The starting design is a nanobody, a single antibody domain, posed against a DUF4250 domain-containing protein from bacteria. Its three binding loops (CDR1, CDR2 and CDR3) and part of its framework sit across target helices and the strand near the target's C-terminus. No bench experiment stands behind any of this: the structures are computed, and each effect is called from a structure prediction model's own scoring of the interface.

The target: MAFENLSKMDPYILLSMVNMKLRDFDDHDLDSFCATYEINREELEKKLKDAGFEYDPETNQFKYNSL
The starting nanobody: QVQLVESGGGLVQAGGSLRLSCAASGLTSSLIVMGWFRQAPGKEREFVAAISFSGSTYYADSVKGRFTISRDNSKNTQYLQMNSLKPEDTAVYYCAAFELDRDTGYVDNVYWGQGTQVTVSS

Backbone model:
């Protein structure tokens, strides 16, 4: 729905929508989330990583990578 | 302490226009994504439009070309200009703010207004 055009979406808008939906998602599993919303997991992770965010399975959220 | 107050809703005939406003107070970060969602009776809340702190916008396909989101950072206020309204746009419209904490990279706080009714009659 809101995720049909990942390549053209502002990464901070994308981050906000994805993290909101992940918070409400019953399974703490990114693969299941991506399947449900018809999102390419690799494309999602790459776009957010290019903006500095990586998926954290402990919190089921994308977080800023502060290495 | 964060409050979002919507205004500008009402009754309008199809083809008409309305402008919604959302004034935010109590936000502590400049890294805010703001947006609008709507919920019609018996339906789930659906995304309408969003605007980032850089001014980039994104719209649901159902409103693209008819609705325009904007923001005035000096007033901490966002706006939704709704043109060419259709009966299908009838819903409660909710303002939302997504506060990004750069230190954690985490959208810890999603804030919602209480909603404003938009009714489009034929």

Numbering runs sequentially along each chain. At the center of the modelled interface, binder Val33, Ala50 and Ser52 meet target Ile13, while binder Phe53 covers target Tyr12. Binder Phe98 lies against target Ser16 and Met20, and framework residues Phe37, Phe47 and Trp112 add contacts with target methionines. At the edges, binder Ser52 and Ser56 hydrogen-bond to target Asp10, and the backbone of binder Gly105 pairs with that of target Tyr64.

The first mutant carries p.Ser54Asp, p.Phe98Lys, p.Gly105Phe and p.Val110Lys. Phe98 and Gly105 hold the contacts just described, while Ser54 and Val110 only graze target Asp10 and Arg23. Predicted affinity is far lower, and the model finds no clear way to dock this mutant. Lys98 probably hurts by bringing a charge to a spot where an aromatic ring lay against Met20. The starting design remains the running best.

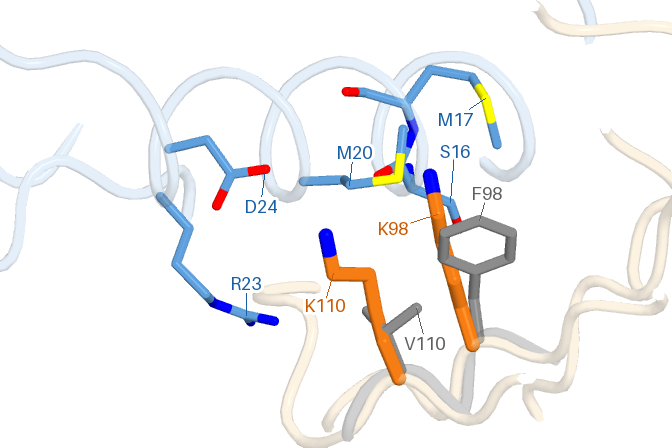
Close-up of p.Phe98Lys and p.Val110Lys laid onto the earlier pose, with the old side chains gray, the new ones orange and target residues including Ser16, Met20 and Arg23 blue. Each close-up shows one of several predicted models, with close polar atoms joined by dashes; the description keeps to bonds found in a majority of the models.

The next mutant combines p.Ala50Pro, p.Phe53Gln, p.Tyr58Asn and p.Phe98Met. In the running best, Tyr58 packs on target Ala2, Met9 and Ile13 and hydrogen-bonds to the backbone of Ala2; the other three touch Ile13, Tyr12, and Ser16 with Met20. Again predicted affinity is far lower, with no dependable pose to read. Gln53 and Asn58 both replace aromatic rings with smaller polar groups, a likely loss of packing. The running best stands.

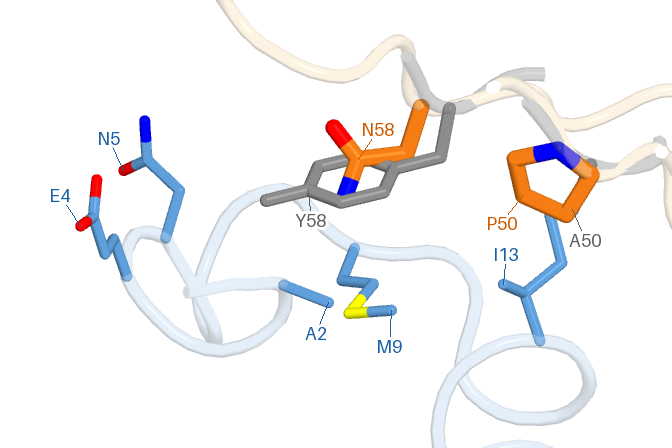
Close-up of p.Tyr58Asn and p.Ala50Pro laid onto the earlier pose, with target residues including Ala2, Met9 and Ile13.

Now come p.Phe98Leu, p.Thr104Val and p.Tyr106Asn, all in CDR3. Phe98 touches target Ser16 and Met20, Tyr106 packs on target Lys63, and Thr104 has no steady contact. Predicted affinity is lower, so the running best is unchanged. Leu98 keeps Ser16 but loses Met20, Asn106 still reaches Lys63, and Val104 grazes Tyr64. The smaller Leu98 may simply cover less surface than the phenyl ring.

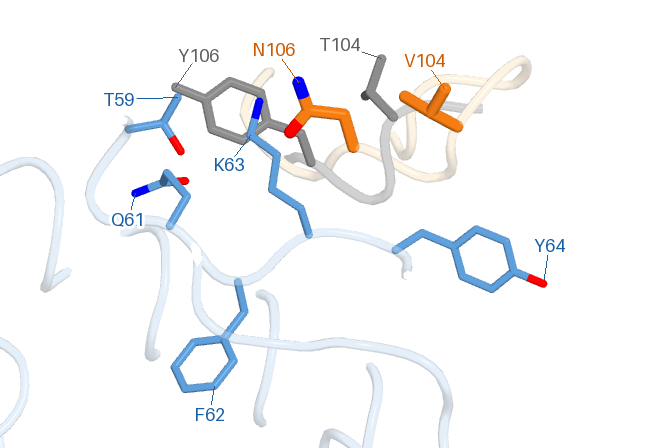
Close-up of p.Tyr106Asn and p.Thr104Val, with target residues including Lys63 and Tyr64.

Another mutant brings p.Ser52Asp, p.Tyr58Val and p.Leu100Thr. Ser52 bonds to target Asp10 and packs on Ile13, Tyr58 has the contacts described above, and Leu100 packs on target Tyr12 and Phe53. The result is a far lower predicted affinity and no trustworthy pose. Asp52 would set a negative charge near the negative Asp10, a plausible source of repulsion. The starting design is still the one to beat.

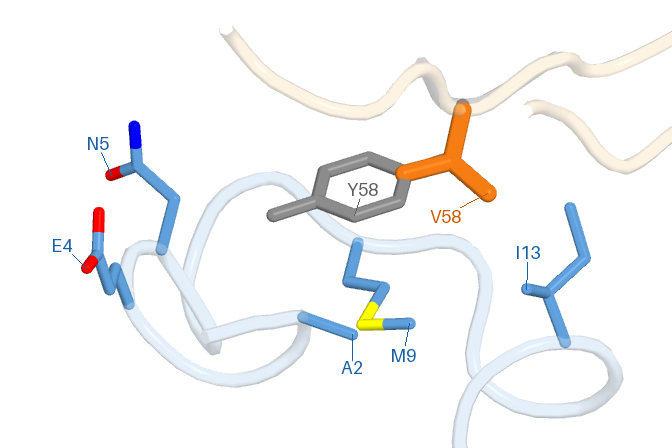
Close-up of p.Tyr58Val laid onto the earlier pose, with target residues including Ala2, Met9 and Ile13.

The following mutant has p.Ala50Trp, p.Ser56Val, p.Leu100Lys and p.Tyr106Met. The old residues touch, in order, target Ile13; Asp10, through a hydrogen bond; Tyr12 with Phe53; and Lys63. Predicted affinity is far lower, and the docking is once more unresolved. Val56 has no side-chain group able to replace the serine's hydrogen bond, which may be part of the cost. The running best does not move.

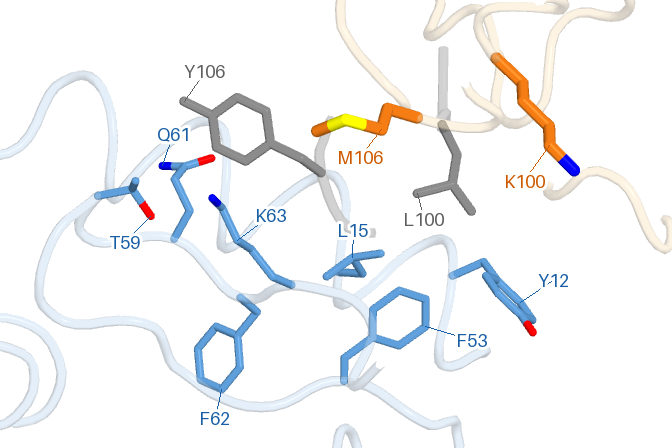
Close-up of p.Tyr106Met and p.Leu100Lys laid onto the earlier pose, with target residues including Tyr12, Phe53 and Lys63.

Next are p.Phe53Trp, p.Phe98Leu and p.Val107Asn. Phe53 packs on target Tyr12, Phe98 on Ser16 and Met20, and Val107 on Leu15. This mutant's predicted affinity is lower, and it is set aside. Trp53 and Leu98 keep their predecessors' contacts, but Asn107 leaves Leu15 and only grazes Arg23 and Gln61, and the Gly105 backbone pairing with Tyr64 disappears. A polar Asn is probably a poor match for Leu15.

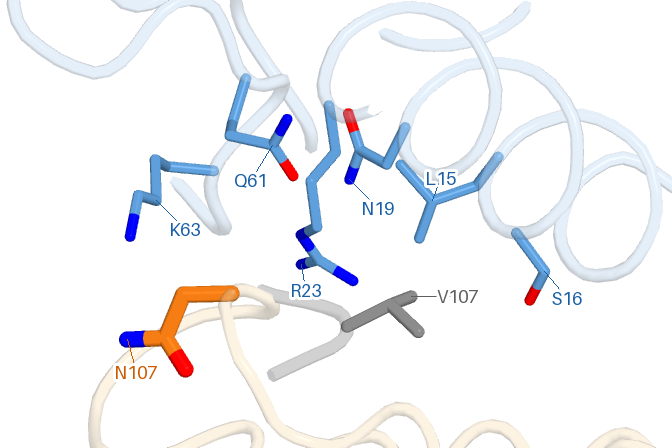
Close-up of p.Val107Asn, with target residues including Leu15, Arg23 and Gln61.

Three CDR2 edits follow: p.Ser54Leu, p.Ser56Gly and p.Tyr58Glu. Ser54 grazes target Asp10, Ser56 hydrogen-bonds to it, and Tyr58 packs on Ala2, Met9 and Ile13 while bonding to Ala2's backbone. Predicted affinity is higher, and this mutant becomes the running best. Leu54 now packs on Tyr12; Glu58 packs on Met1, Met9 and Ile13 and hydrogen-bonds to the backbone of Asp10; Gly56 makes only light contact. Leu54's added hydrophobic contact may help, though the three edits cannot be separated.

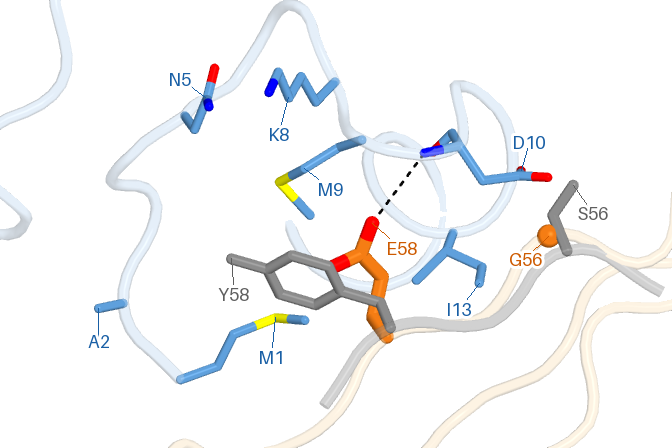
Close-up of p.Tyr58Glu and p.Ser56Gly, with target residues including Met1, Met9, Asp10 and Ile13.

On this new background come p.Leu54Ile, p.Gly56Glu, p.Glu58Met and p.Asp108Pro. The first three positions have the contacts just given, and Asp108 forms a salt bridge with target Arg23. Predicted affinity is lower, so the running best is kept. Ile54 slips off Tyr12, Glu56 packs on Asp10, and Met58 keeps Met9 and Ile13. Pro108 touches Asn19 and bonds to Arg23 through its backbone, but it has no charge to maintain the salt bridge, a likely penalty.

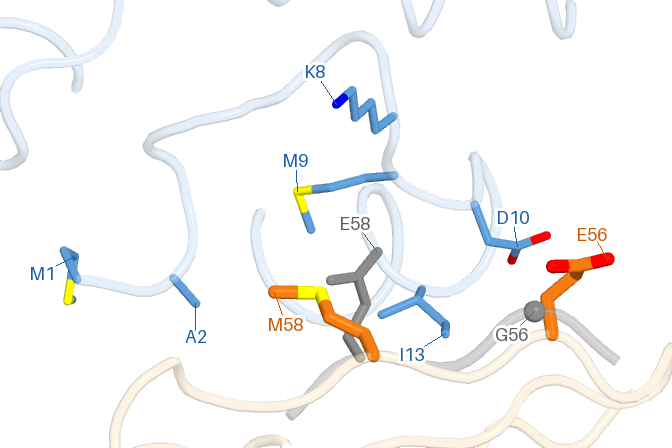
Close-up of p.Glu58Met and p.Gly56Glu, with target residues including Met1, Met9, Asp10 and Ile13.

The next set is p.Gly56His, p.Thr57Val, p.Glu58Phe and p.Val107Ile. Gly56 and Thr57 make light contacts, Glu58 holds its CDR2 network, and Val107 packs on target Leu15 with a backbone hydrogen bond to Arg23. Predicted affinity is lower; the running best survives. His56 gains a hydrogen bond to Asp10 and Ile107 adds Ser16, yet Phe58 loses Met1 and the bond to Asp10's backbone. Phe58's lack of a polar group may matter, but these mixed contacts do not settle it.

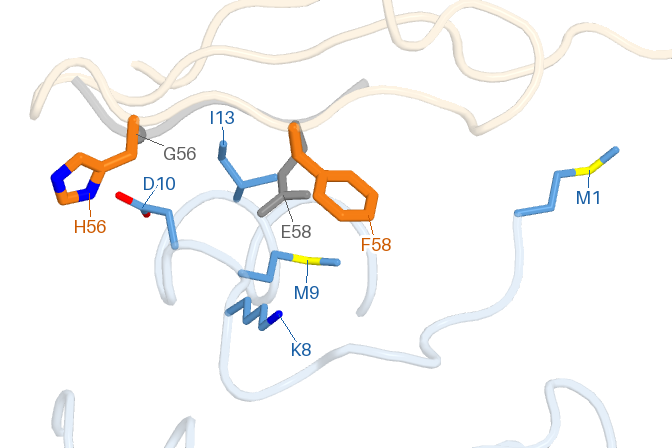
Close-up of p.Glu58Phe and p.Gly56His, with target residues including Met1, Met9, Asp10 and Ile13.

Then p.Ser52Thr, p.Phe53His, p.Gly56Tyr and p.Phe98Leu arrive together. Ser52 bonds to target Asp10, Phe53 packs on Tyr12, Gly56 grazes Asp10 and Ile13, and Phe98 now reaches Ser16, Met17 and Met20. Predicted affinity is far lower and the pose is lost. His53 is a more polar ring than Phe53, perhaps less suited to packing on Tyr12. The running best stays in place.

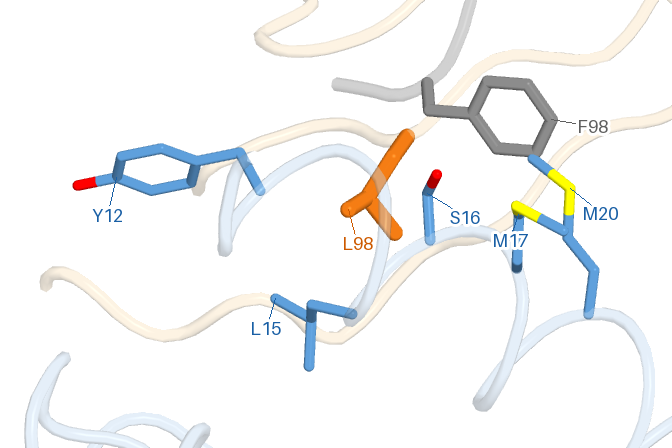
Close-up of p.Phe98Leu, with target residues including Ser16, Met17 and Met20.

Another mutant holds p.Ser52Asn, p.Leu54Lys, p.Gly56Ile and p.Asp108Tyr. The old residues bond to target Asp10, pack on Tyr12, graze Asp10 and Ile13, and bridge to Arg23, respectively. Predicted affinity is lower, and nothing is carried forward. Asn52 keeps its bond and Ile56 packs on Asp10, but Lys54 has no steady contact. Tyr108 packs on Leu15 and Ser16, yet gives up the charge that paired with Arg23, which probably counts against it.

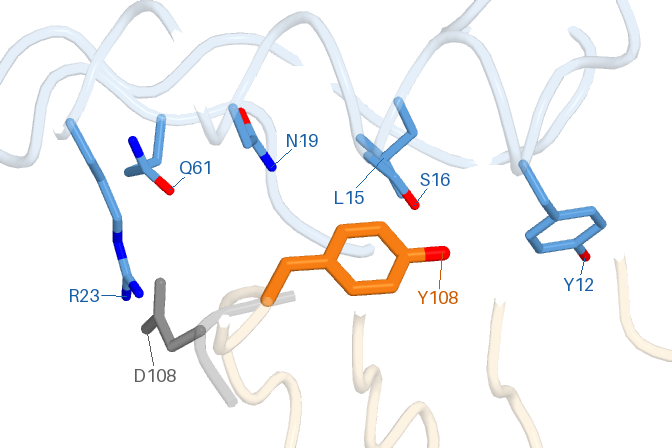
Close-up of p.Asp108Tyr, with target residues including Leu15, Ser16 and Arg23.

Here the edits are p.Met34Leu, p.Glu58Asp, p.Leu100Phe and p.Tyr106Asp. Met34 touches nothing steadily, Glu58 spans target Met1, Met9 and Ile13, Leu100 packs on Phe53, and Tyr106 bonds to Asp56 while packing on Thr59, Gln61 and Lys63. Predicted affinity is lower, leaving the running best as it was. Phe100 turns to Tyr12 and Leu15, and Asp106 gains a salt bridge with Lys63. Asp58 keeps only Ile13, perhaps because its side chain is shorter.

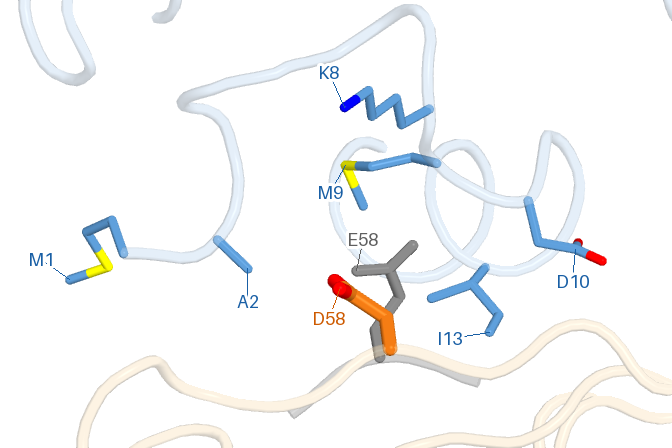
Close-up of p.Glu58Asp, with target residues including Met1, Met9, Asp10 and Ile13.

The mutant after that has p.Phe98Tyr, p.Tyr106Asp and p.Asp108Glu. Phe98 packs on target Ser16, Met17 and Met20, Tyr106 spreads over the strand, and Asp108 bridges to Arg23. Predicted affinity is lower, so these edits are dropped. Tyr98 bonds to Asn19 but leaves both methionines, and Asp106 again pairs with Lys63. Glu108 only grazes Arg23: its charge is the same as aspartate's, so its extra length may be what disturbs the bridge.

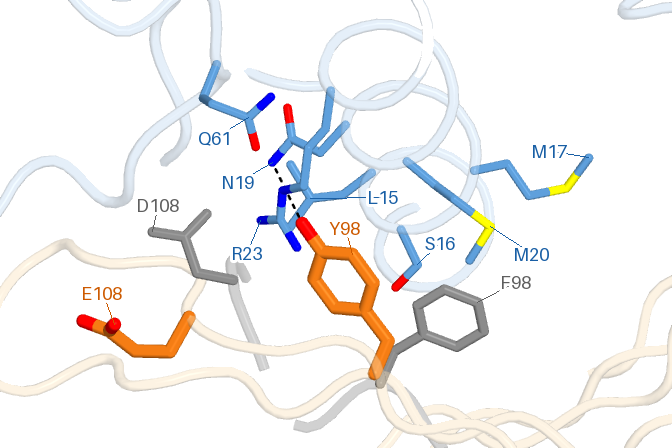
Close-up of p.Phe98Tyr and p.Asp108Glu, with target residues including Met17, Asn19, Met20 and Arg23.

Now p.Val33Leu, p.Phe98Gly and p.Val107Ile are tried. Val33 packs on target Tyr12, Ile13 and Ser16, Phe98 on Ser16 and the two methionines, and Val107 on Leu15. Predicted affinity is far lower, without a usable pose. Gly98 has no side chain to fill the space of the lost ring, a likely contributor. The running best is retained.

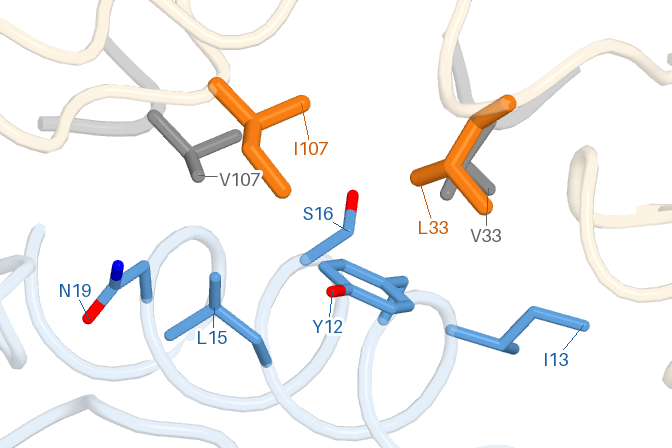
Close-up of p.Val107Ile and p.Val33Leu, with target residues including Tyr12, Ile13 and Leu15.

The next mutant carries p.Ser30Gly, p.Glu99Arg, p.Asn109Ala and p.Val110Thr. Only Val110 is near the target, grazing Arg23. Predicted affinity is higher, and all four edits enter the running best. Ala109 and Thr110 make light contact with Arg23, Thr110 also grazes Met20, and Glu58 loses its bond to Asp10's backbone. These small changes do not explain the gain.

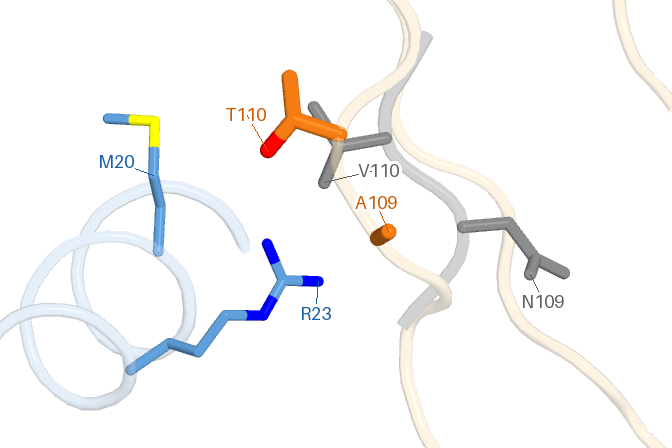
Close-up of p.Val110Thr and p.Asn109Ala, with target residues Met20 and Arg23.

Next come p.Leu31Ile, p.Leu100Phe and p.Asp101Asn. Leu100 packs on target Phe53; the other two have no steady contact. Predicted affinity is higher, and this mutant takes over as the running best. Phe100 keeps target Phe53 and adds Tyr64, while Ile31 and Asn101 still touch nothing steadily. The larger aromatic ring plausibly helps, but the edits came together.

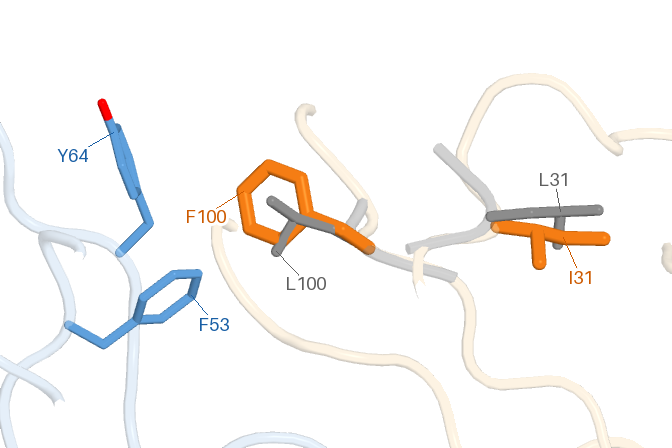
Close-up of p.Leu100Phe and p.Leu31Ile, with target residues Phe53 and Tyr64.

Then p.Glu58Ser, p.Arg99Gly and p.Ala109Thr are made. Glu58 packs on target Met9 and Ile13, Ala109 packs on Arg23, and Arg99 is free of steady contact. Predicted affinity is far lower, and the running best holds. Ser58 keeps Ile13 but not Met9, Thr109 only grazes Arg23, and Tyr106 loses Gln61. Serine's short side chain may reach too little, though the lost contacts seem modest for so large a drop.

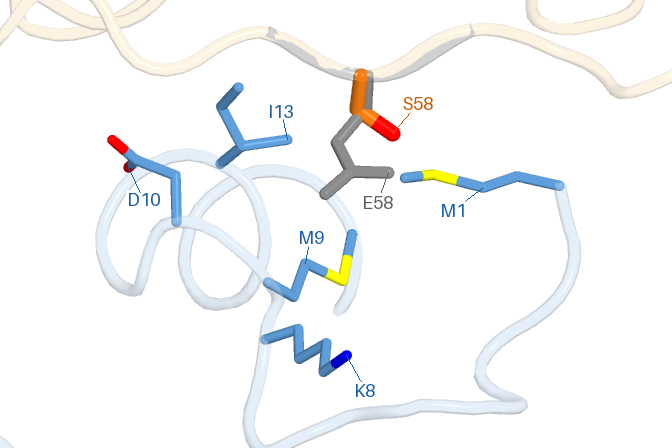
Close-up of p.Glu58Ser, with target residues including Met9, Asp10 and Ile13.

The last mutant has p.Ile32Phe, p.Thr104His and p.Tyr106Trp. Ile32 packs on target Tyr12, Thr104 grazes Lys63, and Tyr106 bonds to Asp56 and Thr59 while packing on Thr59, Gln61 and Lys63. Predicted affinity is far lower, so the edits are not kept. Phe32 adds Ser16, but Trp106 retains only Lys63, and Phe100 swaps Tyr64 for Tyr12 and Leu15. Losing Tyr106's polar links is a probable part of the cost.

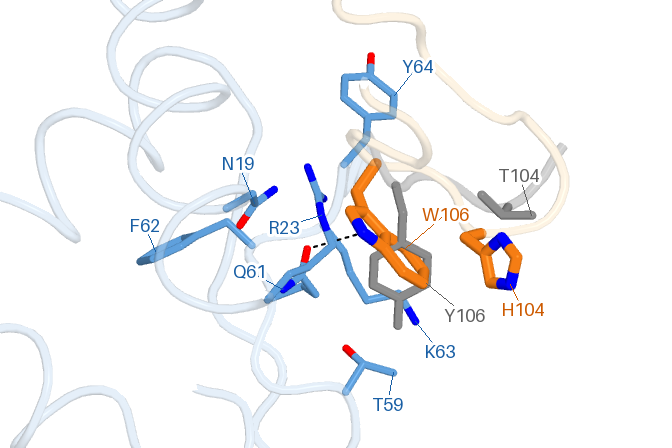
Close-up of p.Tyr106Trp and p.Thr104His, with target residues including Asp-free strand positions Thr59, Gln61, Lys63 and Tyr64.

The overall best is therefore the mutant that introduced Phe100, built on the two earlier gains. Its predicted affinity is far higher than the starting design's.

The final nanobody: QVQLVESGGGLVQAGGSLRLSCAASGLTSGIIVMGWFRQAPGKEREFVAAISFLGGTEYADSVKGRFTISRDNSKNTQYLQMNSLKPEDTAVYYCAAFRFNRDTGYVDATYWGQGTQVTVSS

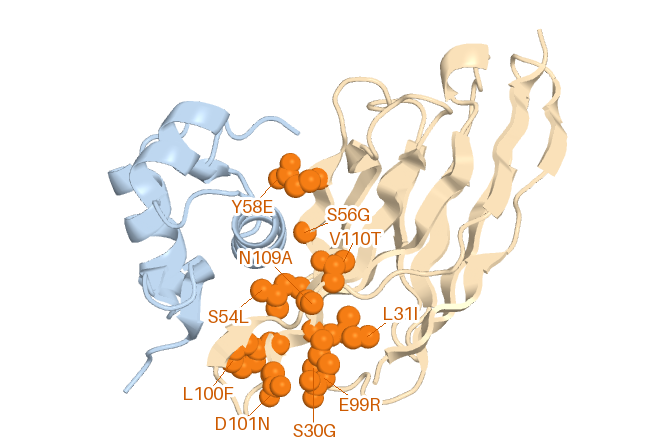
The whole final complex, with the target pale blue, the binder pale orange and the side chains that differ from the start shown as orange spheres.

What this target wants, as far as the predictions show, is a hydrophobic center with polar contacts around it. Binder Val33, Ala50, Phe53 and Leu54 cover target Tyr12 and Ile13, and the predictions favor keeping them compact or hydrophobic as they are. Phe98 belongs against Ser16, Met17 and Met20: Lys, Met, Leu, Tyr and Gly all appear in mutants that fare worse, always beside other edits. Val107 suits Leu15, and Phe100 suits Phe53 and Tyr64, although Phe100 also occurs in one weaker combination.

Around that center, Ser52 bonds to Asp10, and adding negative charge there looks risky. Glu58 is favored over the Met, Phe, Asp and Ser tried later, even though its bond to Asp10's backbone is absent from the final pose. Tyr106 serves the strand best, combining packing with hydrogen bonds to Asp56 and Thr59. Asp108 is best left alone, since every replacement tried loses its salt bridge with Arg23, although that bridge is not among the final design's listed contacts. Because all these edits came in groups, each preference is a lead to test singly, not a settled rule.